# Pairing a minibinder with the strands of an aldo/keto reductase

An exposed β-strand offers backbone hydrogen bonds to almost any sequence, so a binder has to pair with it while also fitting the charged and greasy side chains nearby. That was the problem posed by this site on a bacterial aldo/keto reductase.

Target sequence: ALGLGTWPMKDEEAERAVRAALETGYRLIDTATNYRNETGVGRGVASAGLPREEIVVTTKLPGRHHGYEETLASFEESRRRLDLAYVDLYLIHWPLPRVDKYVDSWRAMIKLRESGLVRSIGVSNFTPEHIERLERETGVLPSVNQIELHPLFPQDELRA

Starting binder, 65 residues: MTIRELYEIFLRLAERLAAEIERELAEEDPDDAGEYRIRGQFFGDLDGEPRVEAVIDPNPPEDDQ

A model of the two together, with the target as the first chain:
């Protein structure tokens, strides 16, 4: 299935794009705290006329909010901006290994999943070493690692 | 199979998916082929079938944040 990414849309554009995408058959909508468009995404989801359980909504924890309590607070703010009772997929946006708090954030995400506020938890831009540490220290592997994909074809063919 | 080995498998699958998506987008609108960014997500079920899903940003900035 194909998901709609919302970077770098602002709230009004995100609302329109999300609603249009859902009307055309998209069912996965991706945002992040750092996109600063979660309010718009939530409005788009709410206005699409679909049962909530049919839509997969992803958002992401910013690096500045790494930490156990910080992640819990950041999630609640994202949930409020989205205006949702739960989020389907919540990701650590970046590992920031020099800050070295992503395991603490992961423990908070496990708590959020256990509470039912988040259905699945994952990471973004993590290396195998980072993922190995999550398993080693918590026993819980991410459901998802999201990365930017590069084309297999030369860029000049795509630009033509 | 180790996490590193599985990661490499998922990365190869994601690269093939991205290439397929880019071909399909170029066929539909050749002028618009370079106006999107593709992100892949691995589903982390180590015992299940590997699955890769794509998320498309339709008009990303040329300078990544």
């Amino acid at each position: 299935a194909l998901g709609l990414g919302t970077w770098p849309m602002k709230d009004e554009e995100a609302e329109r794009a999300v609603r249009a995408a859902l009307e055309t058959g998209y069912r996965l909508i991706d945002t992040a705290t750092n996109y600063r468009n979660e309010t718009g995404v939530g409005r788009g989801v709410a206005s699409a006329g679909l049962p909530r359980e049919e839509i997969v909504v992803t958002t992401k924890l910013p690096g500045r909010h790494h930490g156990y309590e910080e992640t819990l607070a950041s999630f609640e703010e994202s949930r409020r901006r989205l205006d949702l009772a739960y989020v389907d997929l919540y990701l650590i946006h970046w590992p920031l290994p020099r800050v070295d708090k992503y395991v603490d954030s992961w423990r908070a995400m496990i708590k959020l999943r256990e509470s039912g506020l988040v259905r699945s938890i994952g990471v973004s831009n993590f290396t195998p070493e980072h993922i190995e540490r999550l398993e080693r220290e918590t026993g819980v592997l991410p459901s998802v690692n999201q990365i930017e994909l590069h084309p297999l074809f030369p860029q000049d063919e795509l630009r033509a | 199979m180790t996490i590193r080995e599985l990661y490499e498998i998922f990365l190869r699958l994601a690269e093939r998916l991205a290439a397929e998506i880019e071909r399909e987008l170029a066929e539909e609108d050749p002028d618009d082929a370079g106006e999107y960014r593709i992100r892949g997500q691995f589903f982390g079920d180590l015992d299940g079938e590997p699955r890769v899903e794509a998320v498309i940003d339709p008009n990303p900035p040329e300078d990544d944040q």

The binder's first strand ran along target residues 143–149, its second paired with target Gly3 and Gly5, and its helix lay against target Pro128 and Ile131. All structures and binding effects described here were computed, and none was measured in the laboratory.

## R37M and Q41N

In silico, R37M with Q41N lowered affinity. In the binder's first strand, Arg37 had rested against target Glu148, while Gln41 lay on target Val144 and hydrogen-bonded to Gln146. Methionine has no charge and asparagine less reach, but this candidate could not be placed reliably, and either loss could have mattered.

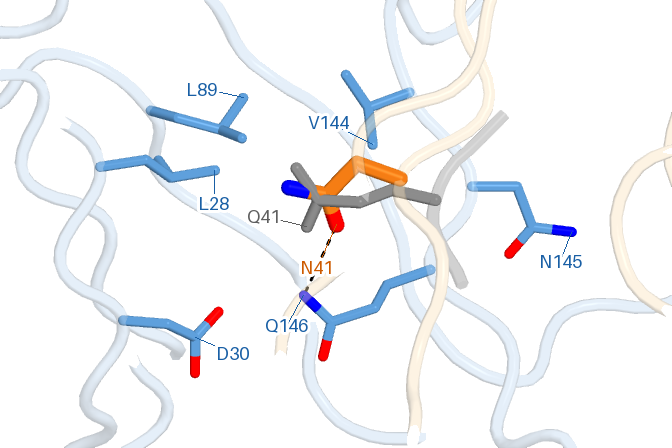
Q41N near target Val144, Asn145 and Gln146, with the old side chain gray, the new one orange and target residues blue. In every panel, a dashed line is a polar contact in that particular model; the text goes by what most predictions agree on, which may be fewer bonds.

## R39K and D57R

Edited by R39K and D57R, the binder was predicted to bind less strongly. Its Arg39 had formed a salt bridge with target Asp30 and hydrogen bonds to Tyr35 and Gln146, a network lysine would struggle to reproduce. D57R reversed a second-strand charge that had accepted a hydrogen bond from the target's Thr6 backbone. No dependable pose emerged.

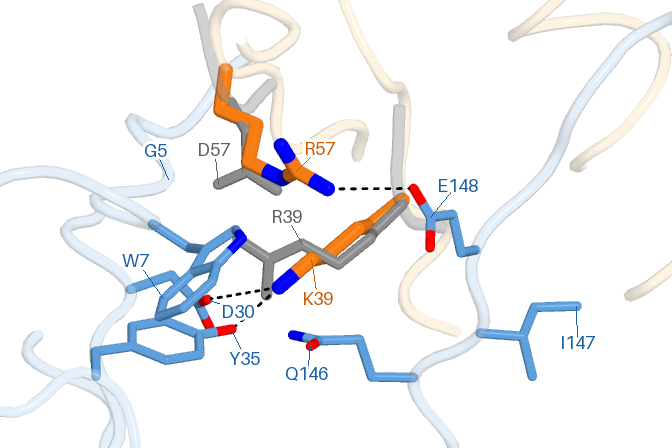
R39K and D57R near target Trp7, Asp30, Tyr35 and Gln146.

## I56L and P58E

With I56L and P58E, predicted binding held steady. Binder Leu56 kept isoleucine's packing on target Leu2 and its backbone bonds to Gly3 and Gly5. In the following loop, Glu58 gave up proline's contacts with target Leu4 and Met9 and only grazed Trp7 and Pro8. The working design was unchanged.

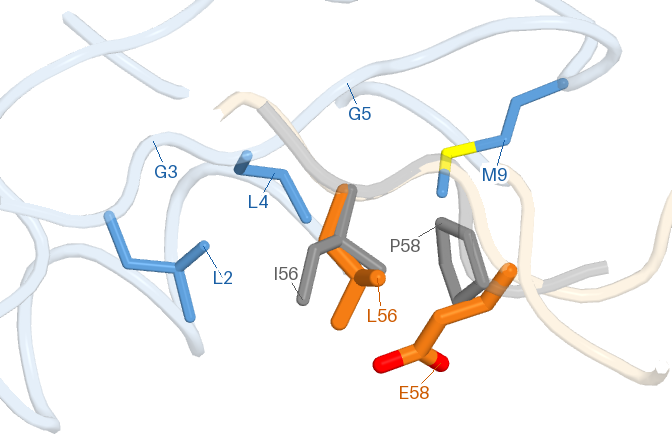
I56L and P58E beside target Leu2, Leu4 and Met9.

## Y7F and L46F

When Y7F and L46F were introduced, modelled binding weakened. From the binder's helix, Tyr7 had hydrogen-bonded to target Asn145 and the Phe126 backbone, and phenylalanine lacks the necessary hydroxyl. L46F enlarged a loop residue lying on target Leu141. The candidate's placement was uncertain, and the two effects could not be separated.

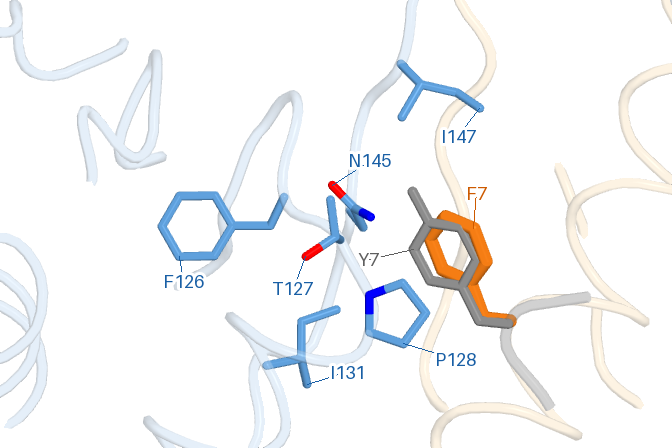
Y7F near target Phe126, Pro128 and Asn145.

## R4L and L11E

The calculations gave R4L with L11E a much lower affinity. In the binder's helix, Arg4 had leaned on target Pro128, and Leu11 had just brushed Ile147. No trustworthy complex formed. Losing a positive charge near the target's glutamates, or putting a carboxylate in a greasy spot, might have been responsible.

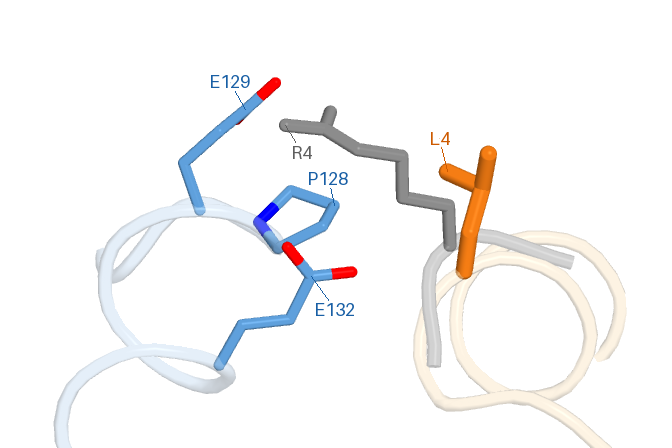
R4L near target Pro128, Glu129 and Glu132.

## F43I and G44S

Carrying F43I and G44S, the binder was expected to bind more strongly, and this candidate became the working design. At the end of its first strand, Ile43 touched target Val144 more lightly than phenylalanine had, and Ser44 kept the backbone bond to target Ser143. Binder Tyr7 lost its bond to target Phe126. The contacts did not explain the gain, though β-branched isoleucine and the loss of a flexible glycine may have steadied the strand.

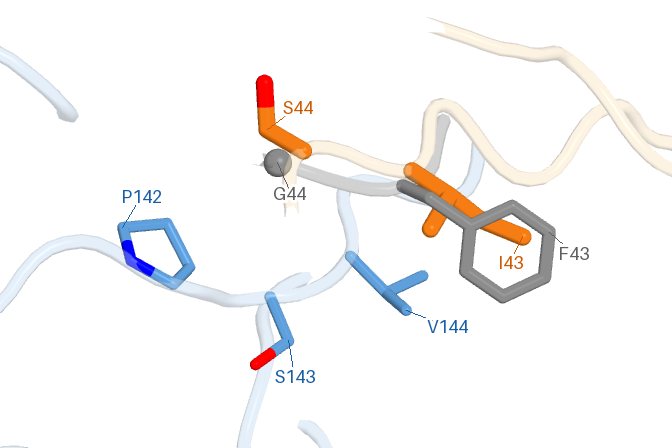
F43I and G44S beside target Pro142, Ser143 and Val144.

## P61E

With P61E, computed binding stayed about level. Pro61, in the binder's tail, had rested on target Trp7 and Pro8, whereas glutamate found no lasting partner. That packing apparently contributed little, and the mutation was not kept.

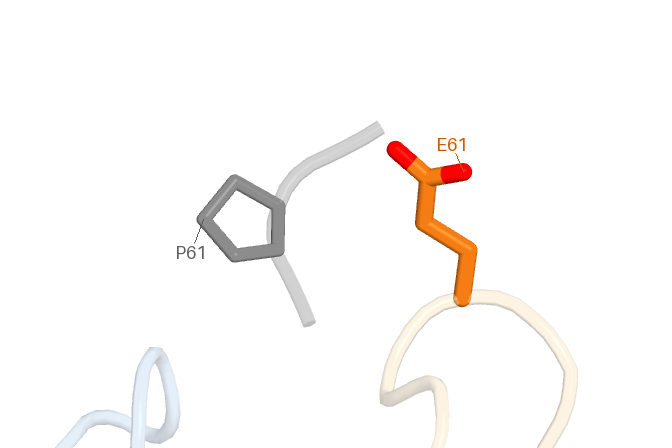
P61E, with the old binder laid onto the new pose and no target residue close enough to draw.

## E22D and R39E

Once E22D and R39E were introduced, predicted binding fell sharply, with no reliable pose. Glu22, in the binder's helix, had only skimmed target Pro151. The likelier cause was R39E, which replaced the salt-bridging arginine with an acid near target Asp30 and Glu148, although it was not tested alone.

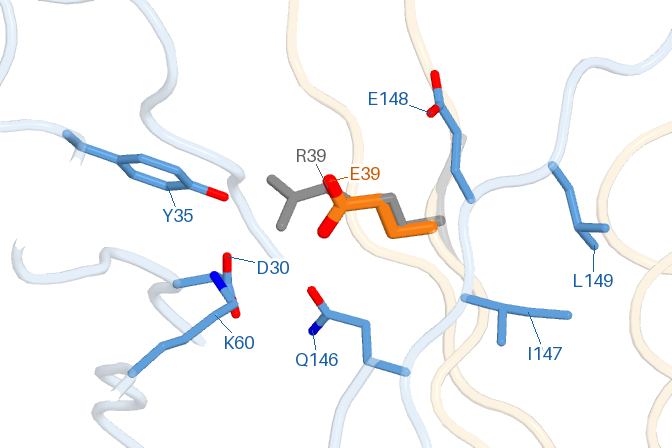
R39E among target Asp30, Tyr35, Lys60, Gln146 and Glu148.

## I38V

In silico, I38V reduced affinity. The shorter first-strand residue kept its backbone bond to target Leu149 and even packed against it, so the contacts did not account for the decline. The missing carbon may have supported the binder's own fold.

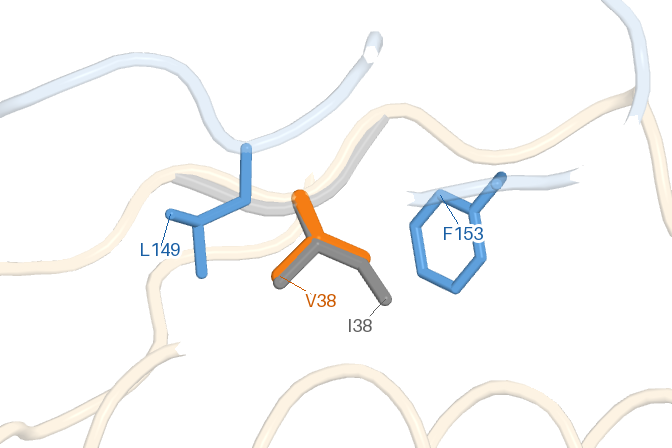
I38V near target Leu149 and Phe153.

## E28R and G40I

Edited by E28R and G40I, the binder was predicted to bind more tightly, and both mutations entered the working design. Position 28 in its helix had no persistent target contact as either residue. First-strand Ile40 retained glycine's backbone bond to target Ile147 and added packing on Leu149, which binder Ala18 no longer touched. A strand-favoring hydrophobic side chain plausibly suited this patch, but the charge reversal may also have helped.

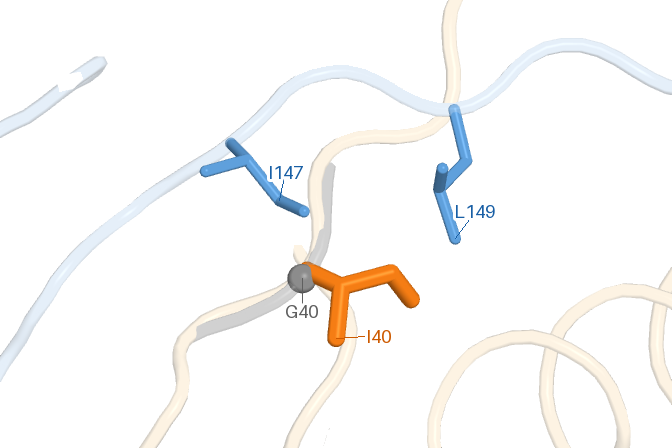
G40I beside target Ile147 and Leu149.

## I43Y and P60D

With I43Y and P60D, modelled binding weakened greatly, leaving no convincing pose. Binder Ile43 had lightly touched target Ser143 and Val144, and Pro60 had grazed target Pro8. Such faint contacts explained little; the bulkier ring or a looser, more acidic tail could have been responsible.

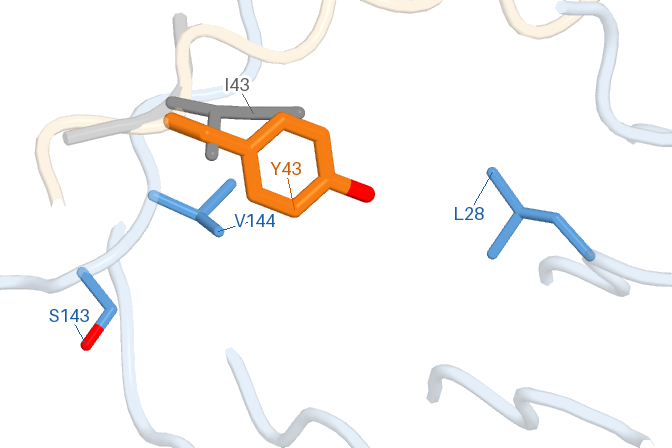
I43Y near target Leu28, Ser143 and Val144.

## N59P

When N59P was introduced, predicted binding improved, and it joined the working design. Neither asparagine nor proline at this loop position held a contact with the target, and binder Arg37 lost its packing on target Glu148. The benefit may have been indirect, from stiffening the tail between the binder's Pro58 and Pro60.

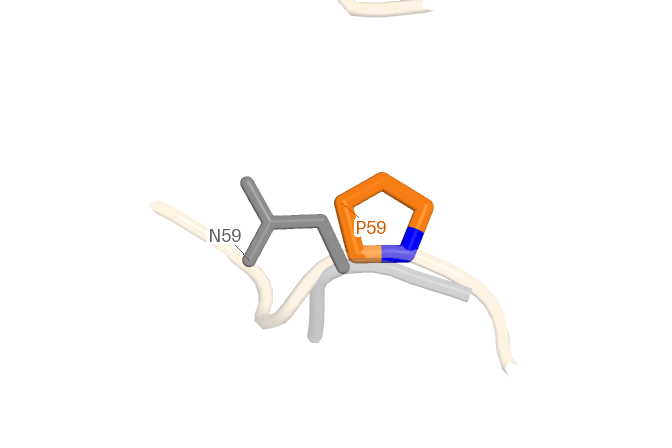
N59P, with no target residue close enough to draw.

## I38V and P60S

By computation, I38V with P60S lowered affinity. This time binder Val38 lost the backbone bond to target Leu149, while Ser60 gave up proline's faint contact with target Glu13. Valine had already been unfavorable alone, so it may have been enough to explain the result.

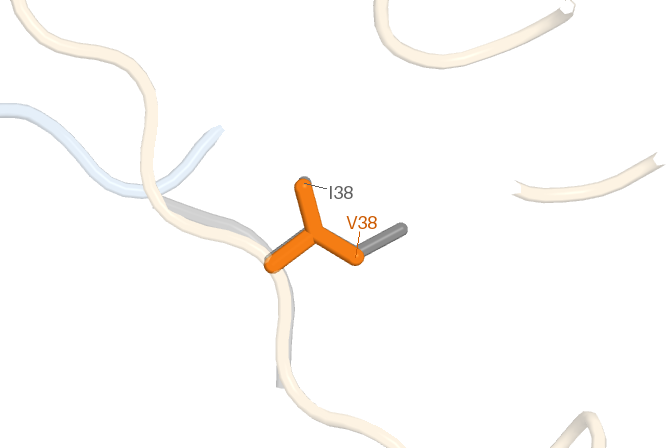
I38V, shown without target residues because none lay close enough.

## L11A and I43D

Bearing L11A and I43D, the binder was expected to bind far less strongly. Its position 11 had no stable target contact before or after, and Asp43 brushed target Ser143 and Val144 much as isoleucine had. Elsewhere, binder Arg4 left target Pro128 and Phe42 stopped packing on target Asn145. Aspartate is a poor strand former and alanine may have hollowed the binder's core, so either could have shifted the fit.

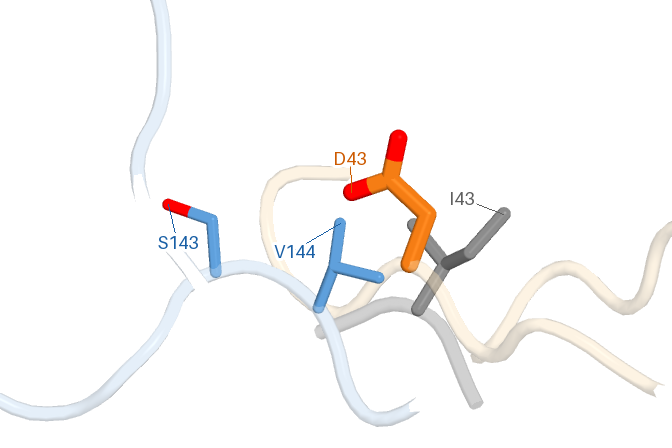
I43D beside target Ser143 and Val144.

## I56V

With I56V, predicted binding barely moved, and the working design kept isoleucine. Valine preserved the second strand's packing on target Leu2 and its bonds to Gly3 and Gly5. As with leucine earlier, backbone pairing seemed to matter more than the exact aliphatic shape.

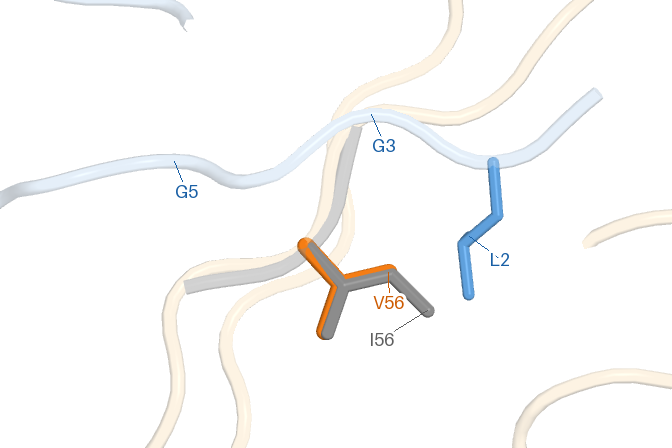
I56V against target Leu2, Gly3 and Gly5.

## I56V and P61E

When I56V and P61E were introduced together, modelled binding stayed about the same, and neither was retained. Binder Val56 again kept the strand contacts. Where Pro61 had packed on target Glu13, glutamate added a backbone hydrogen bond to that residue and a salt bridge to target Arg16. Repulsion from Glu13 may have offset those gains.

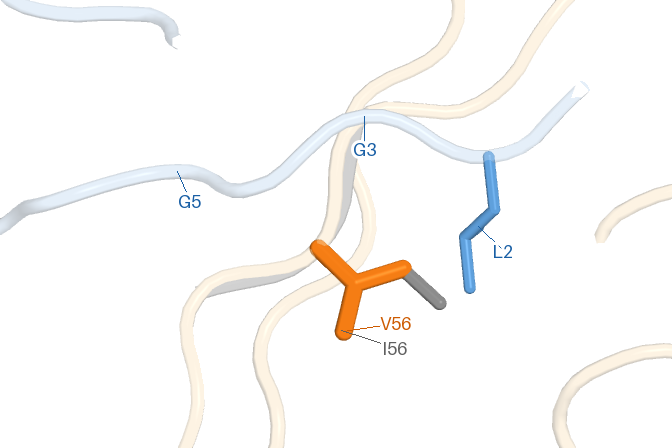
I56V alongside target Leu2, Gly3 and Gly5.

## Y7W and D45L

In silico, Y7W with D45L weakened binding. Binder Trp7 stayed on target Pro128 and also reached Leu158, packing against it and bonding to its backbone. Loop position 45 made no lasting target contact as either residue. The added contacts did not explain the decline, which could have come from the larger ring or the new greasy loop residue.

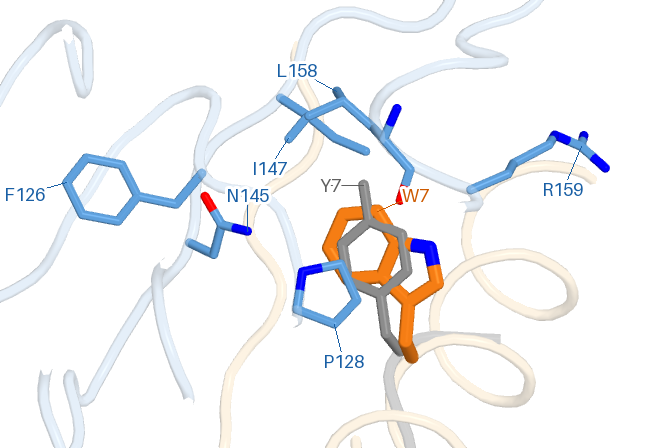
Y7W near target Phe126, Pro128 and Leu158.

## The final design

The best design carried E28R, G40I, F43I, G44S and N59P. It was predicted to bind far better than the starting binder, with a confidently modelled interface.

Final sequence: MTIRELYEIFLRLAERLAAEIERELAERDPDDAGEYRIRIQFISDLDGEPRVEAVIDPPPPEDDQ

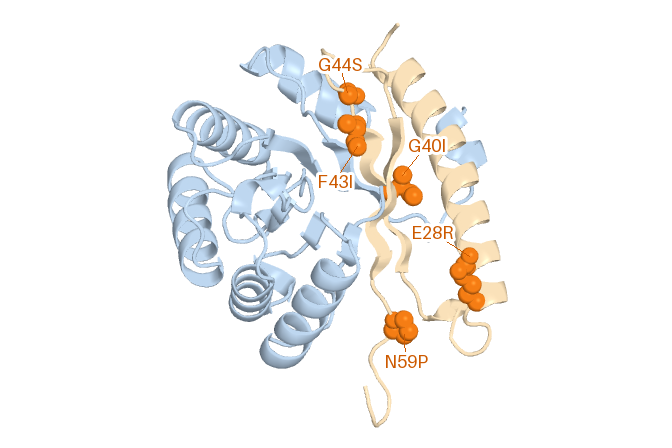
The final complex, with the target pale blue, the binder pale orange and side chains that differ from the start as orange spheres.

## What this target wants

The predictions favored continuous backbone pairing: binder positions 38, 40, 42 and 44 with target Leu149, Ile147, Asn145 and Ser143, and binder positions 54 and 56 with target Gly3 and Gly5. Isoleucine suited 38, 40 and 43, Phe42 covered target Ile147, and 56 accepted isoleucine, leucine or valine.

The favored binder also kept long polar side chains on its first strand, with Arg39 bridging to target Asp30, Gln41 bonding to target Gln146 and Arg37 pairing with target Glu148. Its Asp57 bonded to the target backbone at Thr6 and Trp7, and its Ile3, Arg4 and Tyr7 gathered around target Pro128. In the tail, proline was preferred to asparagine at 59, while a new salt bridge at 61 brought no predicted advantage.

The clearest change to avoid was shortening binder Ile38 to valine. Replacing Arg39, Tyr7 or Leu11, or putting aspartate or tyrosine at 43, also accompanied weaker predicted binding, though only in paired mutations that left the individual costs uncertain.